# Exploring mutations in a minibinder against MinC

The target was the probable septum site-determining protein MinC from Neisseriales.

Target sequence: MTPAFDVKSARLDALAIRLYTSNITELETLLQQRADQYRNFKGMPFILDLYDFDEPSAFDTATICTLFAKHGLNIIGLRHHNTAWEDTASANGLAFVPAAASDGIPVSPPTTVEPVSISEPVKAQVISQPTVFVNTPIRTGQQVYAENADLIVTGMVSEGAEIIADGNIHVYGPMRGRALAGANGNRSAHIFIHSMQAELVSVAGIYRNFEQDLPPHLHKKPVQVSLKEDRLIIGAIDAE

Starting binder sequence: GRRERLRAVREIRRIARALQRREPELSGYARLILRAADDAEYGDDPDAGLLVAQIHYRALQYRAARQ

This is the structural model for those sequences.
């Protein structure tokens, strides 16, 4: 009368980690140095994004997944544009997440992107949302929200405009509005601003209001905003 | 004024707490809203606190409308 198990479709949101090196020692050093930054993501599902790695046989997927697991980062999927990686994902018990070819397909804003559903009970196909690109001006009273994604803005962000992301924010146009990164509580989110004139910046709910007191040495300069121990660190990107 | 700010703060708190109970996966967003609401009532820059709470609340409304 009662079956031992049942199968239903399900959806799962995940974060992505893009690797730029396969060197185990280098990766472990970085994981140790940044352990506090990843504390808020313990137990969350992650997808390895291996875009920069062409050859599956040259990549030690098992050792790298074990290394991340040792530091509390649960890798459940592998993302690549080349389907040759599908067998490597399968061999390591990872869901294979196809990526769009980065050179041939523009990334659309993810206003309607849905989580990937898997009907099989033993595997979860997990995908982070694509980066949201806004190449037009964002005007007073408008809000842009990059849900579960990074946000890259190349246009101007006017006073009274709001740009929000659960991930990082990059602004290459003049930034005169309000930028709120890590809006889901991601304390590791960063804000990069090419021309700093912002009214307010925030990372993971910790904010600073500049309407009356933007330091002159930051005005119209490239700056980086990050969170350290409940304090925003706001500094020039250019050491000169 | 202050009376209108506190009315907005109470409403935002009510919604954020209800969201925490009904949507556990959104608890991170709700905590950020509640922190900003506390700043709006008790903080050194109450207008900035209310602004931040409203910004996050509007983002959640947008997310909810897509579901």
């Amino acid at each position: 009368m009662t079956p031992a198990f049942d199968v239903k479709s399900a959806r799962l949101d995940a974060l992505a980690i893009r690797l730029y090196t396969s060197n185990i020692t280098e990766l472990e050093t970085l994981l140790q140095q940044r352990a506090d930054q990843y504390r808020n993501f313990k137990g969350m599902p992650f997808i390895l994004d291996l875009y920069d790695f062409d050859e599956p046989s040259a990549f030690d997927t098992a050792t790298i997944c074990t290394l991340f697991a040792k530091h509390g980062l649960n890798i459940i999927g592998l993302r690549h544009h080349n389907t040759a990686w599908e067998d490597t994902a399968s061999a390591n018990g990872l869901a294979f997440v196809p990526a769009a070819a980065s050179d041939g397909i523009p990334v659309s804003p993810p206003t309607t992107v849905e989580p990937v559903s898997i009907s099989e009970p033993v595997k979860a196909q997990v995908i982070s949302q694509p980066t949201v690109f806004v190449n037009t001006p964002i005007r007073t009273g408008q809000q842009v929200y990059a849900e579960n994604a990074d946000l890259i803005v190349t246009g101007m962000v006017s006073e009274g405009a709001e740009i929000i992301a659960d991930g990082n924010i990059h602004v290459y146009g003049p930034m005169r509005g309000r930028a709120l990164a890590g809006a889901n509580g991601n304390r590791s989110a960063h804000i990069f601003i090419h021309s700093m004139q912002a009214e307010l910046v925030s990372v993971a709910g910790i904010y600073r209001n500049f309407e009356q007191d933007l330091p002159p040495h930051l005005h119209k300069k490239p700056v980086q905003v990050s969170l350290k121990e409940d304090r925003l660190i706001i500094g020039a990107i250019d050491a000169e | 004024g202050r009376r209108e700010r506190l009315r907005a703060v109470r409403e935002i708190r009510r919604i954020a707490r209800a969201l925490q109970r009904r949507e556990p996966e959104l608890s991170g967003y709700a905590r950020l809203i509640l922190r900003a609401a506390d700043d709006a009532e008790y903080g050194d820059d109450p207008d900035a606190g209310l602004l931040v709470a409203q910004i996050h609340y509007r983002a959640l409304q947008y997310r909810a409308a897509r579901q």

All structures and binding outcomes here were computed, and none was measured experimentally.

## 1. A59R

The first mutant changed A59, in the binder's third helix, which rested against target Y145. The modeled complex suggested that A59R loosened binding relative to the starting design, which remained the current lead. The mutant could not be placed reliably, but a long, charged side chain may have been too much for the space beside Y145.

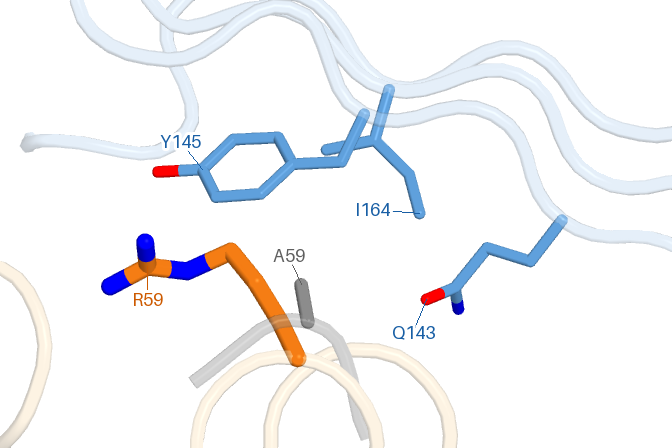
A59R, with the old side chain in gray, the new one in orange, and target Q143, Y145 and I164 in blue. The close-ups each come from a single predicted structure, whose polar contacts are dashed; the description keeps to bonds found in a majority of the models.

## 2. G28L

Binder G28, in helix 2, only grazed target N184. In silico, G28L lowered affinity for the target. No dependable binding arrangement emerged. Glycine lets a helix approach another surface closely, and leucine may have obstructed that approach.

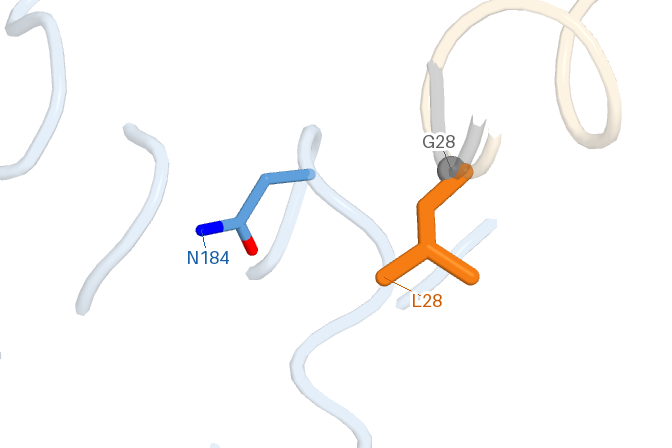
G28L beside target N184.

## 3. I55Y

Binder I55, in helix 3, lay against target E162, I164 and L180 and made a backbone hydrogen bond to Q143. The I55Y mutant was predicted to bind far more loosely than the current lead. Its position on the target was uncertain. A site that accommodated isoleucine probably had little room for a longer, rigid aromatic group.

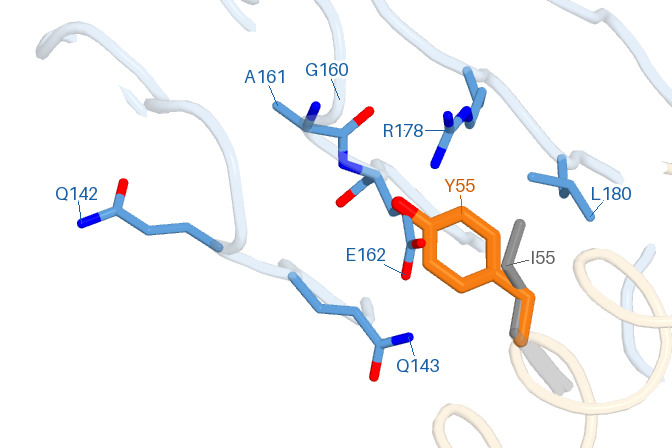
I55Y among target residues including Q143, E162, R178 and L180.

## 4. A59V

This mutant replaced binder A59, the alanine touching target Y145, with valine. With A59V introduced, the computed verdict for binding was improvement, and the mutant became the current lead.

V59 kept the contact with Y145 and also reached target I164, while the binder shifted and brought its Y62 against Y145. Valine's extra methyl groups likely filled a small hydrophobic space that alanine left open and arginine could not use.

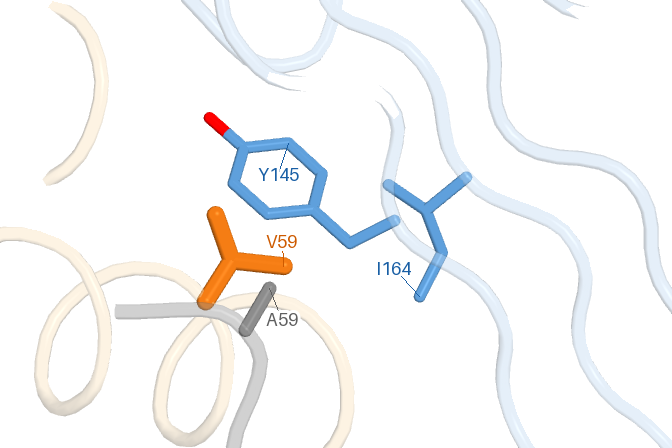
A59V with target Y145 and I164.

## 5. R35Y

Binder R35, in helix 2, leaned on target I206. Basically, R35Y pushed predicted binding sharply downward. The mutant gave no trustworthy complex to inspect. Arginine's flexible hydrocarbon stem can lie along a nonpolar neighbor, a fit that a stiff ring may have been unable to reproduce.

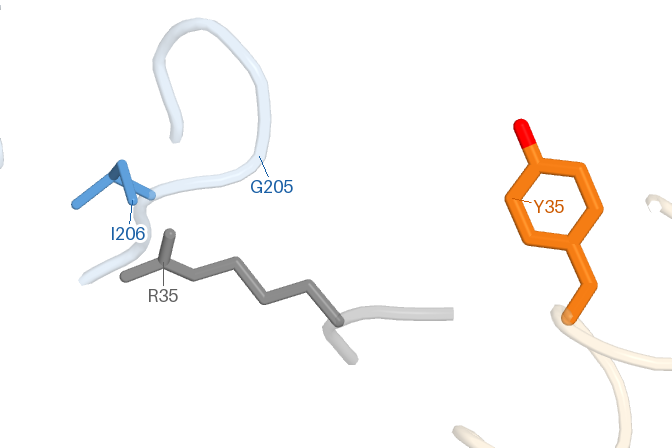
R35Y near target G205 and I206.

## 6. Y57F

Binder Y57, in helix 3, had no persistent contact with the target. The modeled complex suggested that Y57F tightened binding, so it joined A59V in the current lead.

The binder shifted, but F57 made no persistent contact either, leaving the gain unexplained by contacts. Removing the hydroxyl might have altered how the binder's own helices packed.

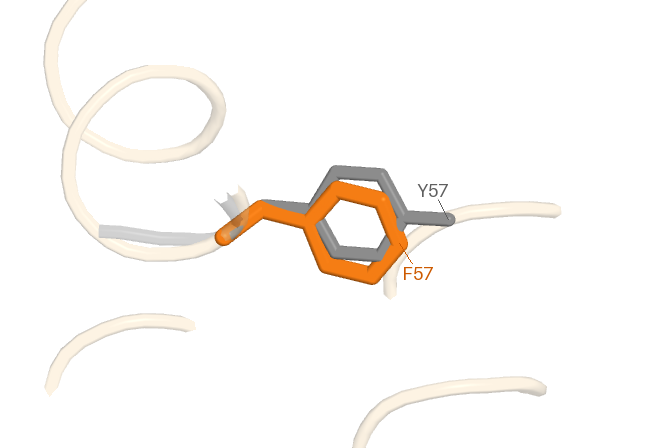
Y57F, with no target residue close enough to be drawn.

## 7. D39P

Binder D39, in helix 2, lay against target Y207 and hydrogen-bonded to it. In silico, D39P greatly lowered affinity. The binder moved, and P39 had no lasting hold on the target. Proline lacks both aspartate's carboxylate and the backbone NH that helps maintain a helix, so local distortion probably compounded the lost bond.

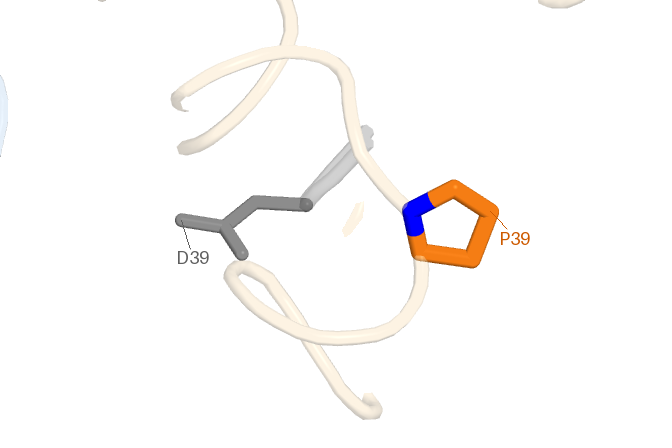
D39P, with no target residue within drawing range.

## 8. Y29K

Binder Y29, in helix 2, hydrogen-bonded to target Y145 and D166 and nestled against D166, A183 and N184. The prediction put Y29K far below the current lead in binding strength.

No reliable placement was found. Lysine could in principle pair with D166, but it probably could not replace a broad ring that both covered the surface and held a hydroxyl in position.

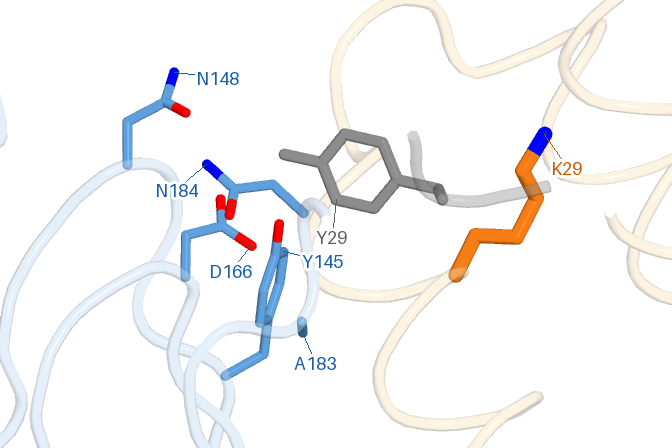
Y29K with target Y145, N148, D166, A183 and N184.

## 9. L32W

Binder L32, in helix 2, sat on target A183, G185, A204 and G205. With L32W introduced, the computed verdict for binding was severe impairment.

W32 kept these contacts except for A183. The binder shifted, its R35 and D39 lost their packing against target I206 and Y207 respectively, and its R63 gained a hydrogen bond to target Y145. A patch of alanines and glycines has little side-chain flexibility, so the large indole likely propped helix 2 away from it.

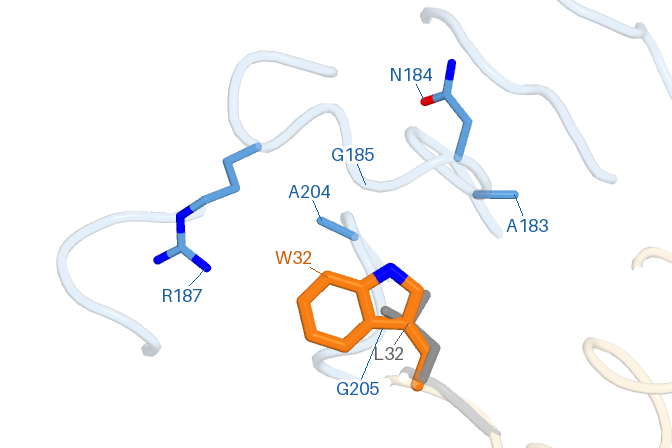
L32W with target residues including A183, G185, A204 and G205.

## 10. E23Y

Binder E23, in the loop after helix 1, made no consistent contact with the target. Basically, E23Y pushed predicted binding upward, and it was carried forward with Y57F and A59V.

The binder settled differently, but Y23 also lacked a consistent partner, so the contacts did not explain the result. Removing a negative charge or changing the loop's preferred shape might have helped.

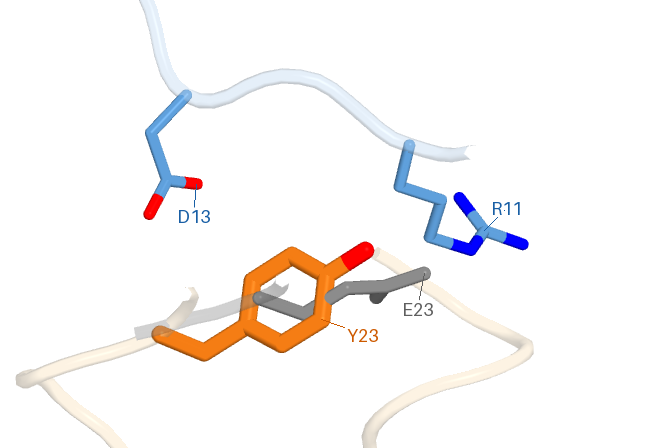
E23Y with target R11 and D13.

## 11. V59S

In the current lead, V59 of helix 3 bridged target Y145 and I164. The modeled complex suggested that V59S loosened binding substantially.

S59 touched only Y145. In the shifted complex, binder L32 lost target G185, although binder R63 gained a hydrogen bond to Y145. Serine was probably too small and polar to fill the space beside I164.

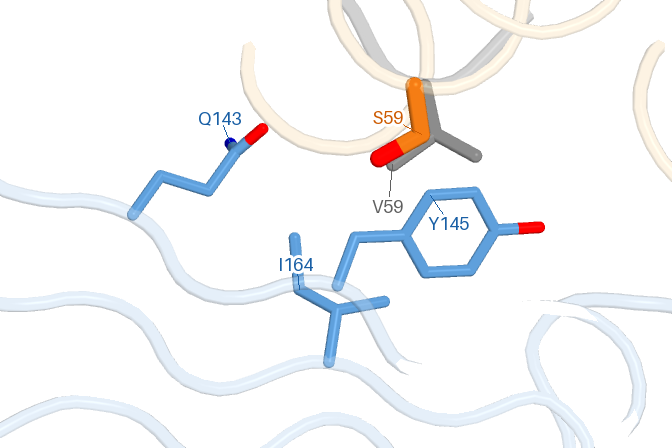
V59S with target Q143, Y145 and I164.

## 12. L32T

This mutation put threonine in place of binder L32, which covered target A183, G185, A204 and G205. In silico, L32T left affinity about the same, and the current lead kept its leucine.

T32 hydrogen-bonded to the backbone of A183 and G185 and still touched A204. As the binder moved, its D45 gained a backbone hydrogen bond to target Y207, while its D39 lost a hydrogen bond there. The new polar bonds apparently offset the losses, suggesting that accessible target backbone could be engaged by a hydroxyl as well as covered by a hydrocarbon.

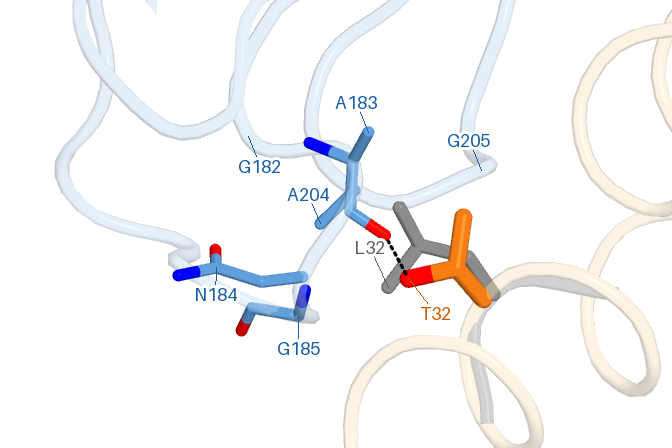
L32T with target residues including A183, G185, A204 and G205.

## 13. R22Y

Binder R22, in helix 1, had no regular partner on the target. R22Y was predicted to bind more loosely than the current lead. Y22 met target Q37 as the binder shifted, a new contact that did not account for the decline. Arginine may have contributed through its charge or within the binder's own fold.

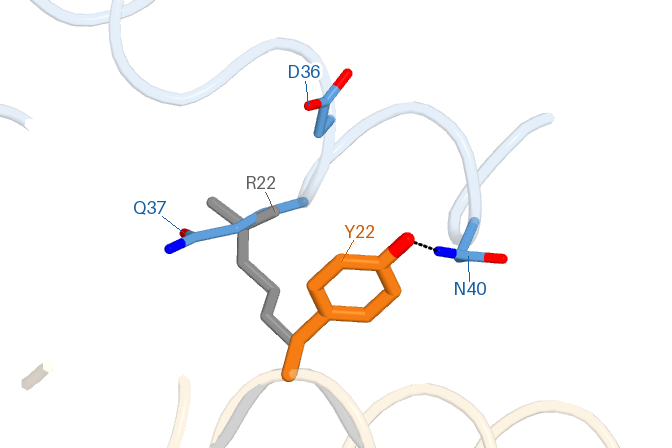
R22Y near target D36, Q37 and N40.

## 14. R35N

In the current lead, R35 of helix 2 rested on target I206, close to the like charge of target R187. With R35N introduced, the computed verdict for binding was impairment.

The binder moved, and N35 made no stable contact. Asparagine seemed too short to reach I206, and that loss presumably outweighed any relief from charge repulsion.

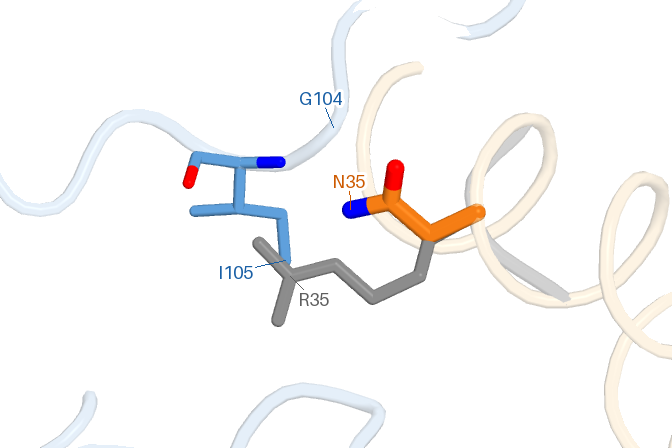
R35N with target G104 and I105.

## 15. G49W

Binder G49, in helix 3, formed a backbone hydrogen bond to target Y207. Basically, G49W pushed predicted binding steeply downward.

W49 lay against Y207, but the backbone bond disappeared and the binder shifted. Binder D39 lost both its hydrogen bond and its packing with Y207, and binder D45 traded a hydrogen bond with target N209 for one with Y207. The bulky ring likely disrupted a network that depended on close approach.

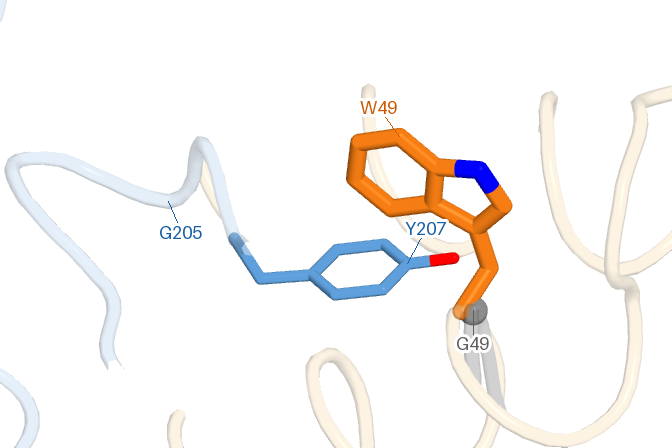
G49W beside target G205 and Y207.

## 16. R63A

Binder R63, in helix 3, lay along target Y145 and E147 and formed salt bridges with E147 and D166. The modeled complex suggested that R63A greatly loosened binding.

A63 had no sustained target contact, though binder Y62 reached E147 in the rearranged complex. Arginine probably suited this site because its stem supplied packing while its positive tip met the acidic groups.

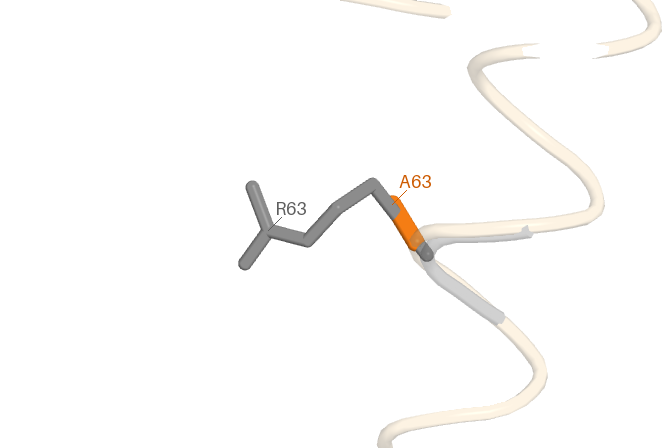
R63A, with no target residue near enough to be shown.

## 17. V59A

This mutant returned binder V59, which touched target Y145 and I164, to the original alanine while retaining E23Y and Y57F. In silico, V59A lowered affinity by a wide margin.

The binder shifted, and A59 contacted only Y145. Alanine and serine both missed I164, which suggested that reach mattered here and that serine's polarity was not the whole explanation.

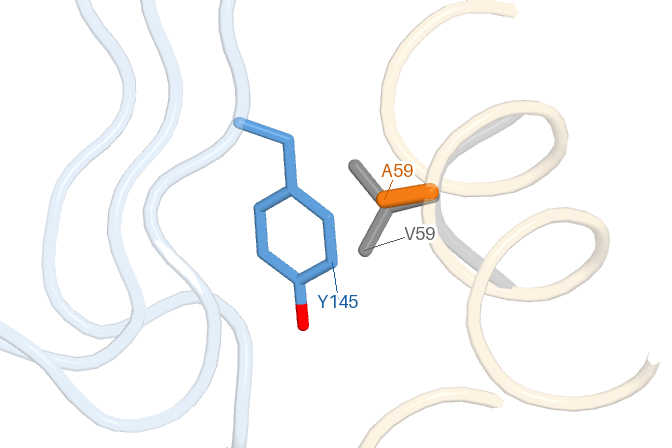
V59A beside target Y145.

## 18. R35D

This mutation reversed the charge of binder R35, which lay on target I206 near target R187. R35D was predicted to bind much more loosely than the current lead.

In the shifted complex, D35 found no steady partner, not even R187. Like asparagine, aspartate was probably too short for I206. The contacts did not show why it fared worse, though a carboxylate left unpaired near an interface can be costly.

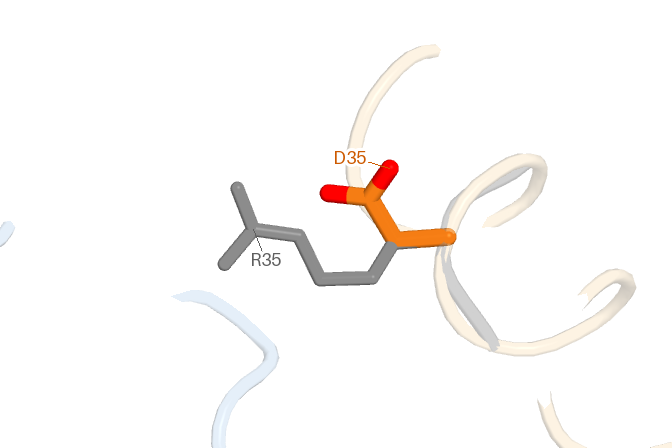
R35D, with no target residue close enough to appear.

## What this target wants from a binder

The best design overall carried E23Y, Y57F and A59V. It was predicted to bind far better than the starting design, and its interface was modeled with confidence.

Final binder sequence: GRRERLRAVREIRRIARALQRRYPELSGYARLILRAADDAEYGDDPDAGLLVAQIHFRVLQYRAARQ

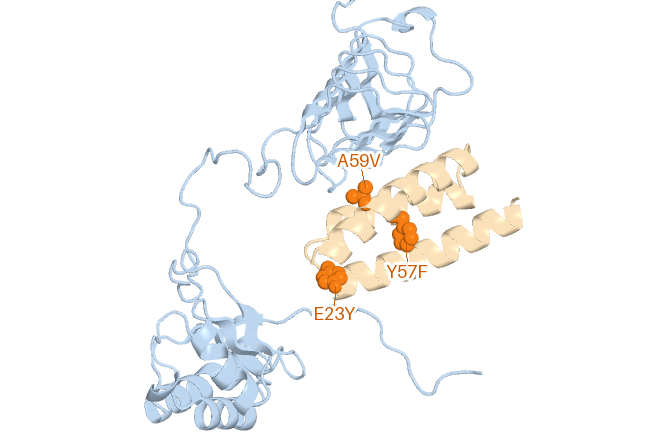
The whole final complex, with the target in pale blue, the binder in pale orange and the side chains that differ from the start as orange spheres.

Binder helices 2 and 3 carried most of the modeled interface. On helix 2, the predictions favored tyrosine at 29 for packing and for hydrogen bonds to target Y145 and D166. Position 32 accepted either leucine or a hydrogen-bonding threonine against the target's alanine and glycine patch. Position 35 did best with a long, flexible arginine over target I206, despite the nearby positive charge, and 39 did better with aspartate beside target Y207 than with proline.

On helix 3, the predictions favored branched hydrophobic residues around target I164, namely isoleucine at 55 and valine at 59, along with arginine at 63 facing target E147 and D166. Binder V52 and Y62 added packing, and binder R58 and R66 formed salt bridges with target E162 and E147 respectively, although these positions were not varied. Tyrosine at 23 and phenylalanine at 57 were favored for reasons the contacts did not reveal.

The predictions argued against bulky replacements for binder G28 and G49, large rings at 32, 35 and 55, and lysine at 29. They also disfavored short side chains at 35 and 63, proline at 39, tyrosine at 22, and either a smaller residue or arginine at 59. Overall, they favored side chains that fitted the available space while preserving their neighbors' contacts.